Student: How does an antibody grip a surface where arginine and lysine sit among acids, amides and a few hydrophobic side chains? That is the problem at this site on the Arabidopsis thaliana replication protein A 14 kDa subunit A.

The target: MDTSSPSAFVNGALLRRFIGQKVRTVIQVTGSEIGSVVGKSTDDLQIVVRGSSPPSPLTTYLEVIGIAESDNAIRAETWTNFGNTFDTQNYNELCKLANGEFKHLFI

The starting antibody Fv: VH: QVQLVQSGAEVKKPGASVKVSCKGSGYTSTHNFMHWVRQAPGQRLEWIGEILISEGITRYNQKFKGRVTLTVDISASTAYMELSSLRSEDTAVYYCARDERSLLAMLIWGQGTLVTVSS VL: DVVMTQSPLSLPVTPGEPASISCRSSQSLPPIRARLGFNWYLQKPGQSPQLLIYGVSNRFSGVPDRFSGSGSGTDFTLKISRVEAEDVGVYYCMQDGKDQVTFGQGTKVEIK

The two are predicted to dock like this:
């Protein structure tokens, strides 16, 4: 079965371009509630990630793969702790590459 | 209040390039897209592309891929659209248009720049 | 690419009467994308385009309540309940989709 809808590499500002599509992003966790995790994208925008079973405990940086639901919301399919430090500037450069002239290499 | 002021009209020969500027206020740390849209005489609006002001990430209409380059100079609060290998059908008014953070819409438009391509 | 087709392309109206503009997309727009990326613009004579309706049905600030938008799927409508002289111009629908932003052909509204 097609499990491989490619996840687009996005930051917060790009999320609105991928609504209804599978995305991959990294957030800095700022809060959690039952059913959601709230954080800050690598470009400092608020993102809400909905879904059950985030890692416990959460690290400061969390990778999320899921379906973009809005310009600031993702329905999670996969969560991965990325630890308590992360090079957010380098991630934004990755998003630039992945959504620019070389995007065919990331699909 | 954000206002977009574009460079003046240009007359070009086929095969030349044109670079249109779009100066505004408030380019600091914004996560807005600057869009570029053109309108040939009597024709519909046609989207050329967009650039994420904060990161320089671009998305282009495939019709223009290879001929258009969008850039931003944040220190000058100015966005640029360069279109190369001009043809007579590129004669149009070229607009810049900026969205606002929480709207997915082109809210603020420049006054337009007429580019005429004639031999 | 998603093609947006407007109807009618020319719409002469009598002041005080209603007007209706149809916009049809070549592909169904999922509800979430339509609510975030389907917009209506007005270009008055000699002016740049201006935002009227965003997200199918939301009037932008300062837009009179005689304007309303509706629709889903492939079919979208802009209505003006009572046309006034200042409403003349060309109306464009727009969708902001996966790969491209596309506009309809425009509907020229004028007083007859």
């Amino acid at each position: 079965m097609d499990t491989s809808s490619p996840s687009a590499f996005v930051n917060g500002a790009l999320l609105r371009r991928f609504i209804g599509q599978k995305v991959r992003t990294v957030i800095q966790v700022t809060g959690s509630e039952i059913g959601s995790v709230v954080g800050k994208s690598t470009d400092d925008l608020q993102i809400v990630v909905r879904g059950s079973s985030p890692p416990s405990p959460l690290t400061t940086y969390l990778e999320v793969i899921g379906i973009a639901e809005s310009d600031n919301a993702i329905r999670a399919e996969t969560w991965t702790n990325f630890g308590n430090t992360f090079d957010t500037q380098n991630y934004n450069e990755l998003c630039k590459l992945a959504n620019g002239e070389f995007k065919h290499l990331f699909i | 209040q954000v206002q977009l002021v574009q460079s003046g009209a240009e007359v070009k020969k086929p095969g030349a390039s044109v670079k249109v500027s779009c100066k505004g206020s408030g380019y600091t740390s914004t996560h807005n897209f600057m869009h570029w849209v053109r309108q040939a005489p009597g024709q519909r609006l046609e989207w050329i592309g967009e650039i994420l002001i904060s990161e320089g990430i671009t998305r282009y209409n495939q019709k223009f891929k290879g001929r258009v380059t969008l850039t931003v100079d944040i220190s000058a609060s100015t966005a640029y659209m360069e279109l190369s290998s001009l043809r007579s059908e590129d004669t149009a008014v070229y607009y810049c248009a900026r969205d606002e953070r929480s709207l997915l819409a082109m809210l603020i438009w420049g006054q337009g720049t007429l580019v005429t391509v004639s031999s | 690419d998603v093609v947006m087709t407007q109807s009618p392309l020319s719409l002469p109206v009598t002041p005080g009467e209603p007007a209706s503009i149809s916009c049809r997309s070549s592909q169904s727009l999922p509800p979430i994308r339509a609510r975030l990326g389907f917009n209506w613009y007005l270009q008055k004579p000699g002016q740049s385009p201006q935002l009227l309706i965003y997200g199918v049905s939301n009037r932008f600030s300062g837009v009179p309540d005689r304007f309303s938008g509706s629709g889903s799927g492939t079919d979208f409508t802009l209505k003006i309940s009572r046309v006034e002289a200042e409403d003349v111009g060309v109306y464009y629908c727009m969708q902001d989709g996966k790969d491209q932003v596309t506009f309809g052909q425009g509907t020229k509204v004028e007083i007859k």

Tutor: Every structure and outcome here is a computed best guess, with nothing measured. Numbering is sequential along each chain, without an antibody scheme. Each step is compared with the best design so far, the reference.

Student: What happens with heavy-chain Glu55 to Phe, in CDR-H2?

Tutor: Predicted affinity rises, and this becomes the reference. The starting antibody cannot be placed reliably on the target, whereas this one settles with its new ring against target Asn11 and Asn92. Adding the ring, removing the charge, or both may help.

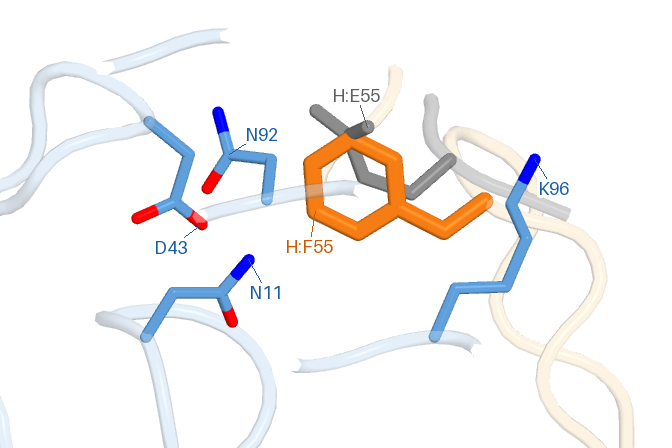
Heavy-chain Glu55 to Phe near target Asn11 and Asn92, with the old side chain gray, the new one orange and target residues blue. In every panel, a dashed line is a polar contact in that particular model; the text follows the consensus of the predictions, so the two can differ.

Student: And heavy-chain Ile57 to Leu, in the same loop?

Tutor: Predicted affinity is about level, so Ile stays. Ile lies against target Leu14, Lys96 and Asn99, while Leu keeps only Asn99. Heavy-chain Phe55 picks up Leu14, which may partly compensate.

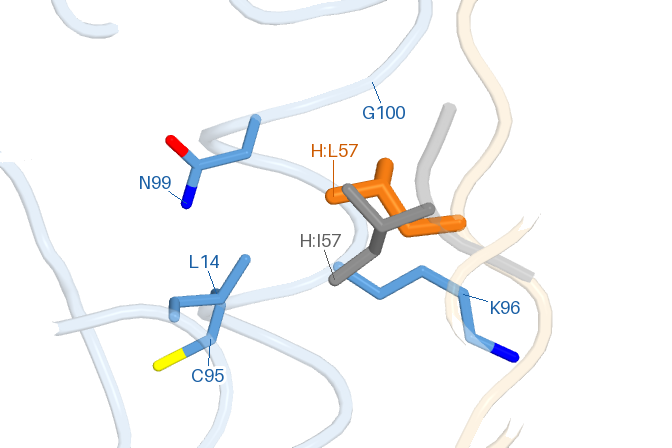
Heavy-chain Ile57 to Leu, with target Leu14, Lys96 and Asn99.

Student: What about heavy-chain Phe33 to Trp, in CDR-H1?

Tutor: Predicted affinity falls, and Phe is kept. Phe rests against target Arg16 and Arg17, but with Trp no dependable binding arrangement emerges. The larger ring may not fit beside those arginines.

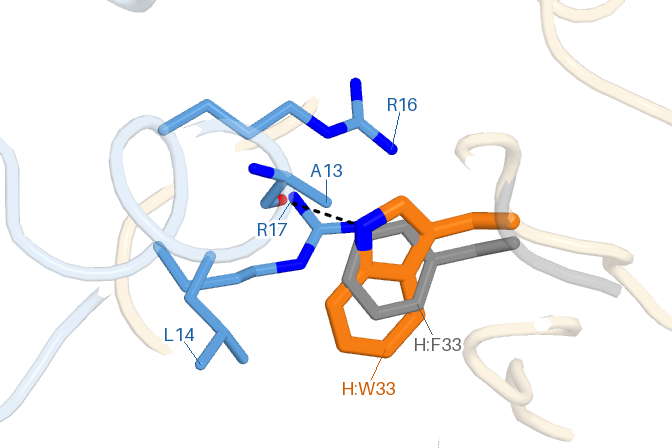
Heavy-chain Phe33 to Trp, with target Arg16 and Arg17.

Student: Suppose we change heavy-chain Phe55 to Asp?

Tutor: That makes predicted affinity fall, so the reference stands. The ring on target Asn11 and Asn92 is gone, and the antibody's placement is uncertain again. In this background, an acid seems poorly tolerated here.

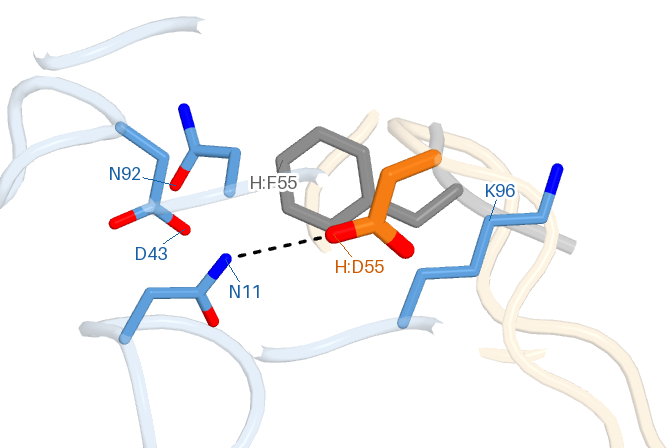
Heavy-chain Phe55 to Asp, with target Asn11, Asp43 and Asn92.

Student: What does light-chain Gly37 to Leu do, in CDR-L1?

Tutor: Predicted affinity rises sharply, and Leu is carried forward. Gly has no stable target contact, and Leu only grazes target Arg16, too little to explain the gain. Elsewhere, heavy-chain Arg101 meets target Asp71 and light-chain Arg33 meets target Ile19, although light-chain Asp96 loses its salt bridge to target Arg17. Replacing flexible glycine may steady the loop.

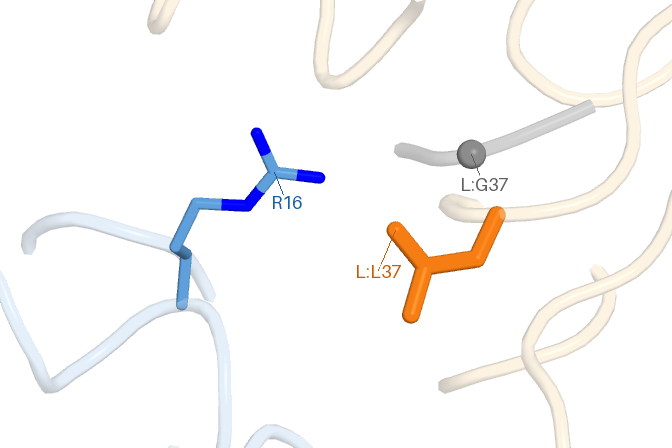
Light-chain Gly37 to Leu, with target Arg16.

Student: How about heavy-chain Asn32 to Asp together with light-chain Lys98 to Leu?

Tutor: There is a slight rise in predicted affinity, and both join the reference. Heavy-chain position 32, in CDR-H1, makes no lasting target contact either way. In CDR-L3, Leu98 reaches target Gln21 where Lys had no steady partner, and light-chain Asp96 gains a salt bridge to target Arg16. Neither change can be credited alone.

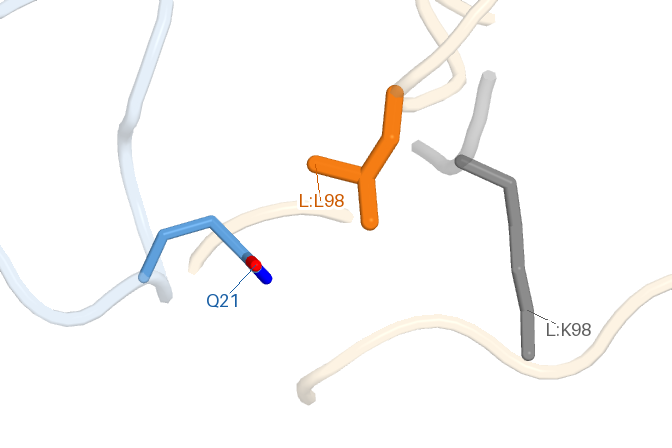
Light-chain Lys98 to Leu, with target Gln21.

Student: And light-chain Leu37 to Phe?

Tutor: Predicted affinity hardly moves, so Leu remains. By now Leu touches target Ile19, and Phe touches both Ile19 and Arg16. However, heavy-chain Arg101 loses its packing and backbone hydrogen bond with target Asp71, so gains and losses may cancel.

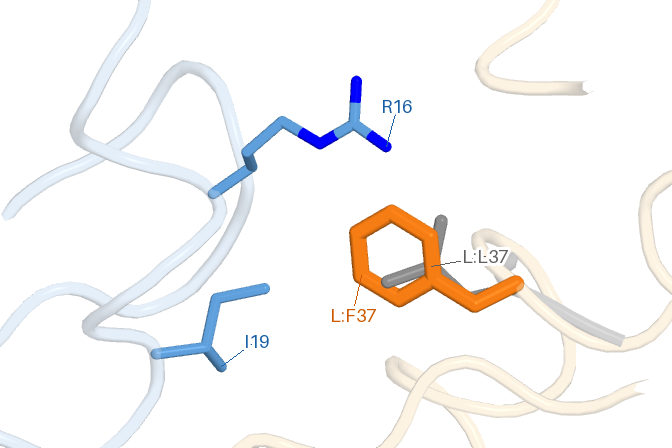
Light-chain Leu37 to Phe, with target Arg16 and Ile19 and the old binder overlaid on the new pose.

Student: What comes of heavy-chain Phe55 to Gln?

Tutor: Predicted affinity holds roughly steady, and Phe stays. The ring currently sits against target Asp43 and Asn92, while Gln hydrogen-bonds to Asn11 and Asp43. On this polar patch, a neutral amide can apparently stand in for ring packing.

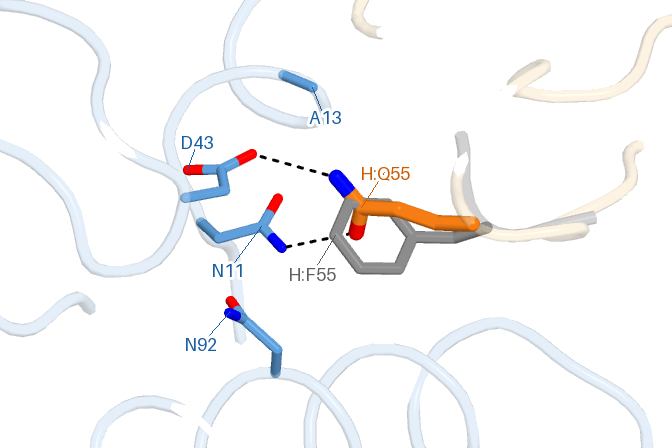
Heavy-chain Phe55 to Gln, with target Asn11, Asp43 and Asn92.

Student: And heavy-chain Phe55 to Glu, the starting residue?

Tutor: Predicted affinity falls slightly, leaving the reference in place. Packing on target Asp43 and Asn92 gives way to a negative charge near target Glu93, and several light-chain contacts disappear. Mild repulsion may contribute in this arrangement.

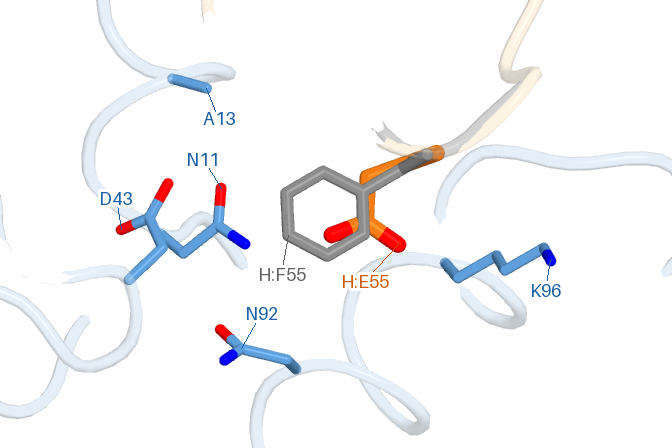
Heavy-chain Phe55 to Glu, with target Asp43, Asn92 and Lys96.

Student: What about light-chain Leu29 to Gln, in CDR-L1?

Tutor: With this step predicted affinity rises, giving a new reference. Neither residue keeps contact with the target, so the effect is presumably indirect. Heavy-chain Phe33 gains packing on target Arg17, and heavy-chain Arg101 gains a hydrogen bond to the backbone of target Ala13. Other contacts are lost, and the cause remains unclear.

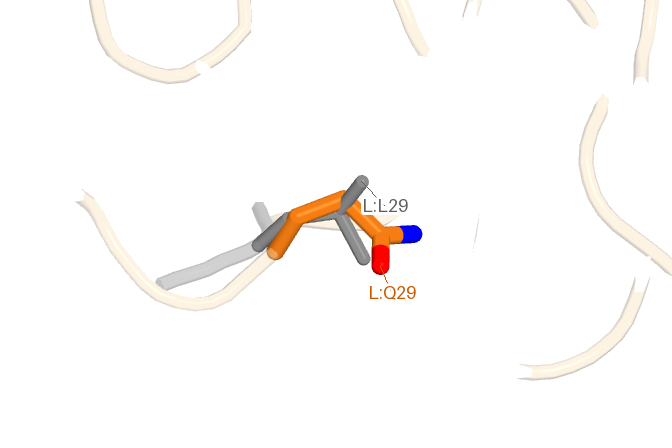
Light-chain Leu29 to Gln, with no target residue near enough to draw.

Student: How does heavy-chain Ile57 to Tyr fare?

Tutor: Predicted affinity falls, so Ile is retained. Tyr keeps target Leu14 and Asn99 but trades Lys96 for Arg17. Meanwhile, heavy-chain Arg101 loses its hydrogen bonds to the backbone of target Gly12 and Ala13. The bulky ring may shift the antibody enough to loosen CDR-H3.

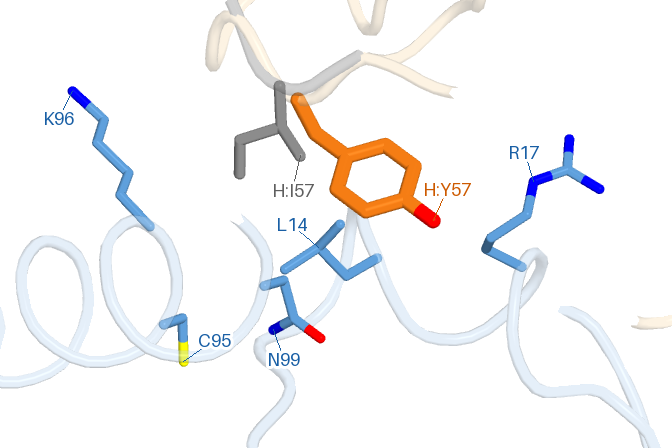
Heavy-chain Ile57 to Tyr, with target Leu14, Arg17, Lys96 and Asn99.

Student: And heavy-chain Glu50 to Tyr, in CDR-H2?

Tutor: The fall in predicted affinity is large, and Glu stays. Glu forms a salt bridge with target Arg17. Tyr still hydrogen-bonds to that arginine and lies against it, but cannot balance its charge, which is probably what matters here.

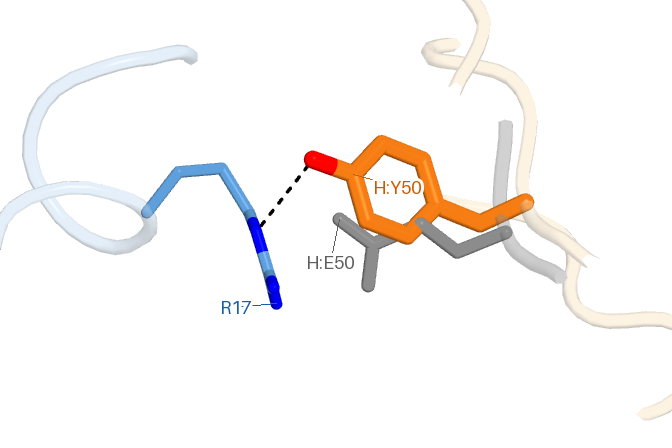
Heavy-chain Glu50 to Tyr, with target Arg17.

Student: What does heavy-chain Phe55 to Glu do in the present reference?

Tutor: Predicted affinity is essentially unchanged, and Phe remains. Phe contacts target Asp43, Asn92 and Lys96, whereas Glu just brushes Asn11 and Lys96. Those contacts do not explain the tie. Perhaps the rest of the interface now depends less on this position.

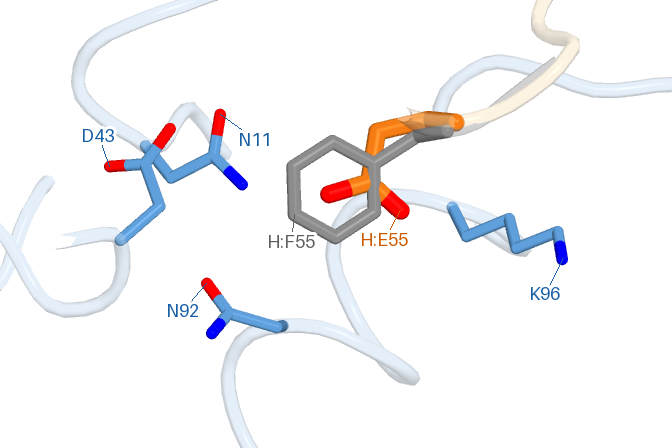
Heavy-chain Phe55 to Glu, with target Asn11, Asp43, Asn92 and Lys96.

Student: Suppose we pair heavy-chain Phe33 to Tyr with light-chain Ile32 to Leu?

Tutor: Predicted affinity falls, and neither is kept. Tyr still lies against target Arg16 and Arg17 and adds a hydrogen bond to the backbone of Ala13. In CDR-L1, Leu touches target Glu69 just as Ile does. Heavy-chain Arg101, however, loses its bonds to target Gly12 and Ala13. The new hydroxyl might compete for that backbone, but this step cannot separate the two changes.

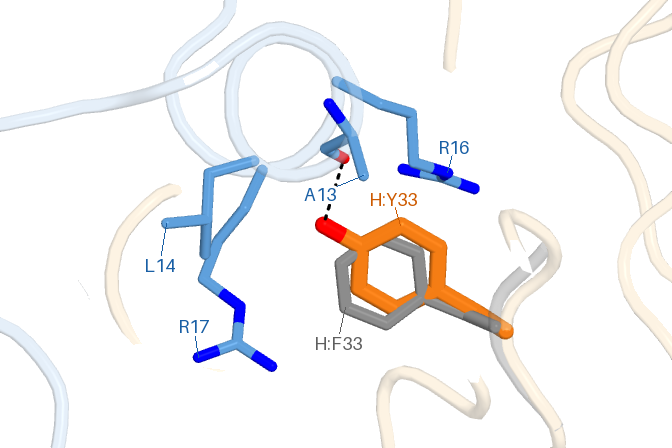
Heavy-chain Phe33 to Tyr, with target Ala13, Arg16 and Arg17.

Student: And heavy-chain His31 to Lys with heavy-chain Thr58 to Trp?

Tutor: Together they make predicted affinity fall steeply, so both are dropped. In CDR-H1, Lys keeps the contacts His makes with target Ala13 and Leu45, and replaces packing on Asp43 with a bond to its backbone. In CDR-H2, Thr skims target Arg17 and Asn99, while Trp rests on Gly100. Heavy-chain Arg101 again loses its bonds to target Gly12 and Ala13, and heavy-chain Asp99 stops packing on target Arg16. Added charge, added bulk or both could be responsible.

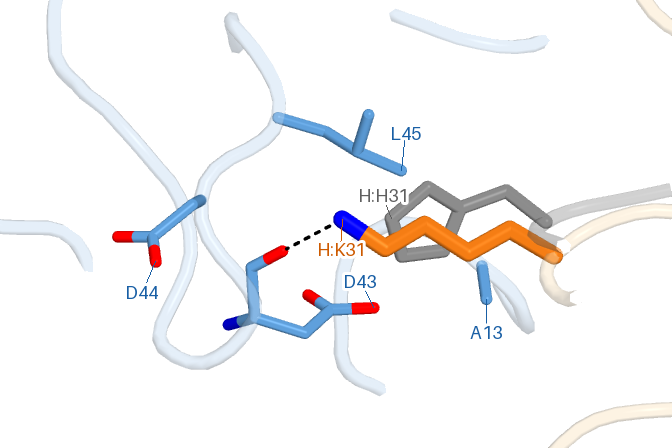
Heavy-chain His31 to Lys, with target Ala13, Asp43 and Leu45.

Student: Which design comes out best overall?

Tutor: The one carrying heavy-chain Asn32 to Asp and Glu55 to Phe, plus light-chain Leu29 to Gln, Gly37 to Leu and Lys98 to Leu. Its predicted affinity is far above the start's, and its interface is modelled with confidence.

Its sequence: VH: QVQLVQSGAEVKKPGASVKVSCKGSGYTSTHDFMHWVRQAPGQRLEWIGEILISFGITRYNQKFKGRVTLTVDISASTAYMELSSLRSEDTAVYYCARDERSLLAMLIWGQGTLVTVSS VL: DVVMTQSPLSLPVTPGEPASISCRSSQSQPPIRARLLFNWYLQKPGQSPQLLIYGVSNRFSGVPDRFSGSGSGTDFTLKISRVEAEDVGVYYCMQDGLDQVTFGQGTKVEIK

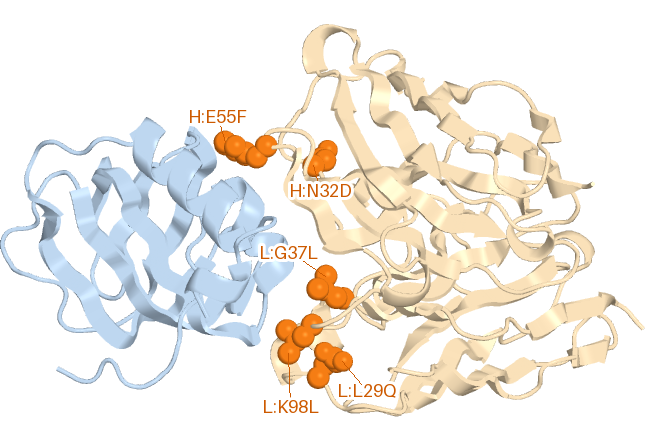
The final complex, with the target pale blue, the binder pale orange and side chains that differ from the start as orange spheres.

Student: So what does this target want from a binder?

Tutor: The predictions favor acids facing its arginines: heavy-chain Glu50 for target Arg17, and heavy-chain Asp99 and light-chain Asp96 for target Arg16, with heavy-chain Phe33 against both arginines. Heavy-chain Arg101 pairs with target Asp71 and bonds to the backbone of Gly12 and Ala13. Of those charged antibody positions, only Glu50 is tested directly.

Around that core, they favor medium-sized aliphatic side chains at heavy-chain 57 and light-chain 37, where Phe does about as well. Heavy-chain 55 suits Phe or Gln, and an acid there is costly in some backgrounds. They argue against glycine at light-chain 37, Tyr at heavy-chain 50 or 57, Trp at heavy-chain 33, and changes that pull heavy-chain Arg101 away from target Gly12 and Ala13.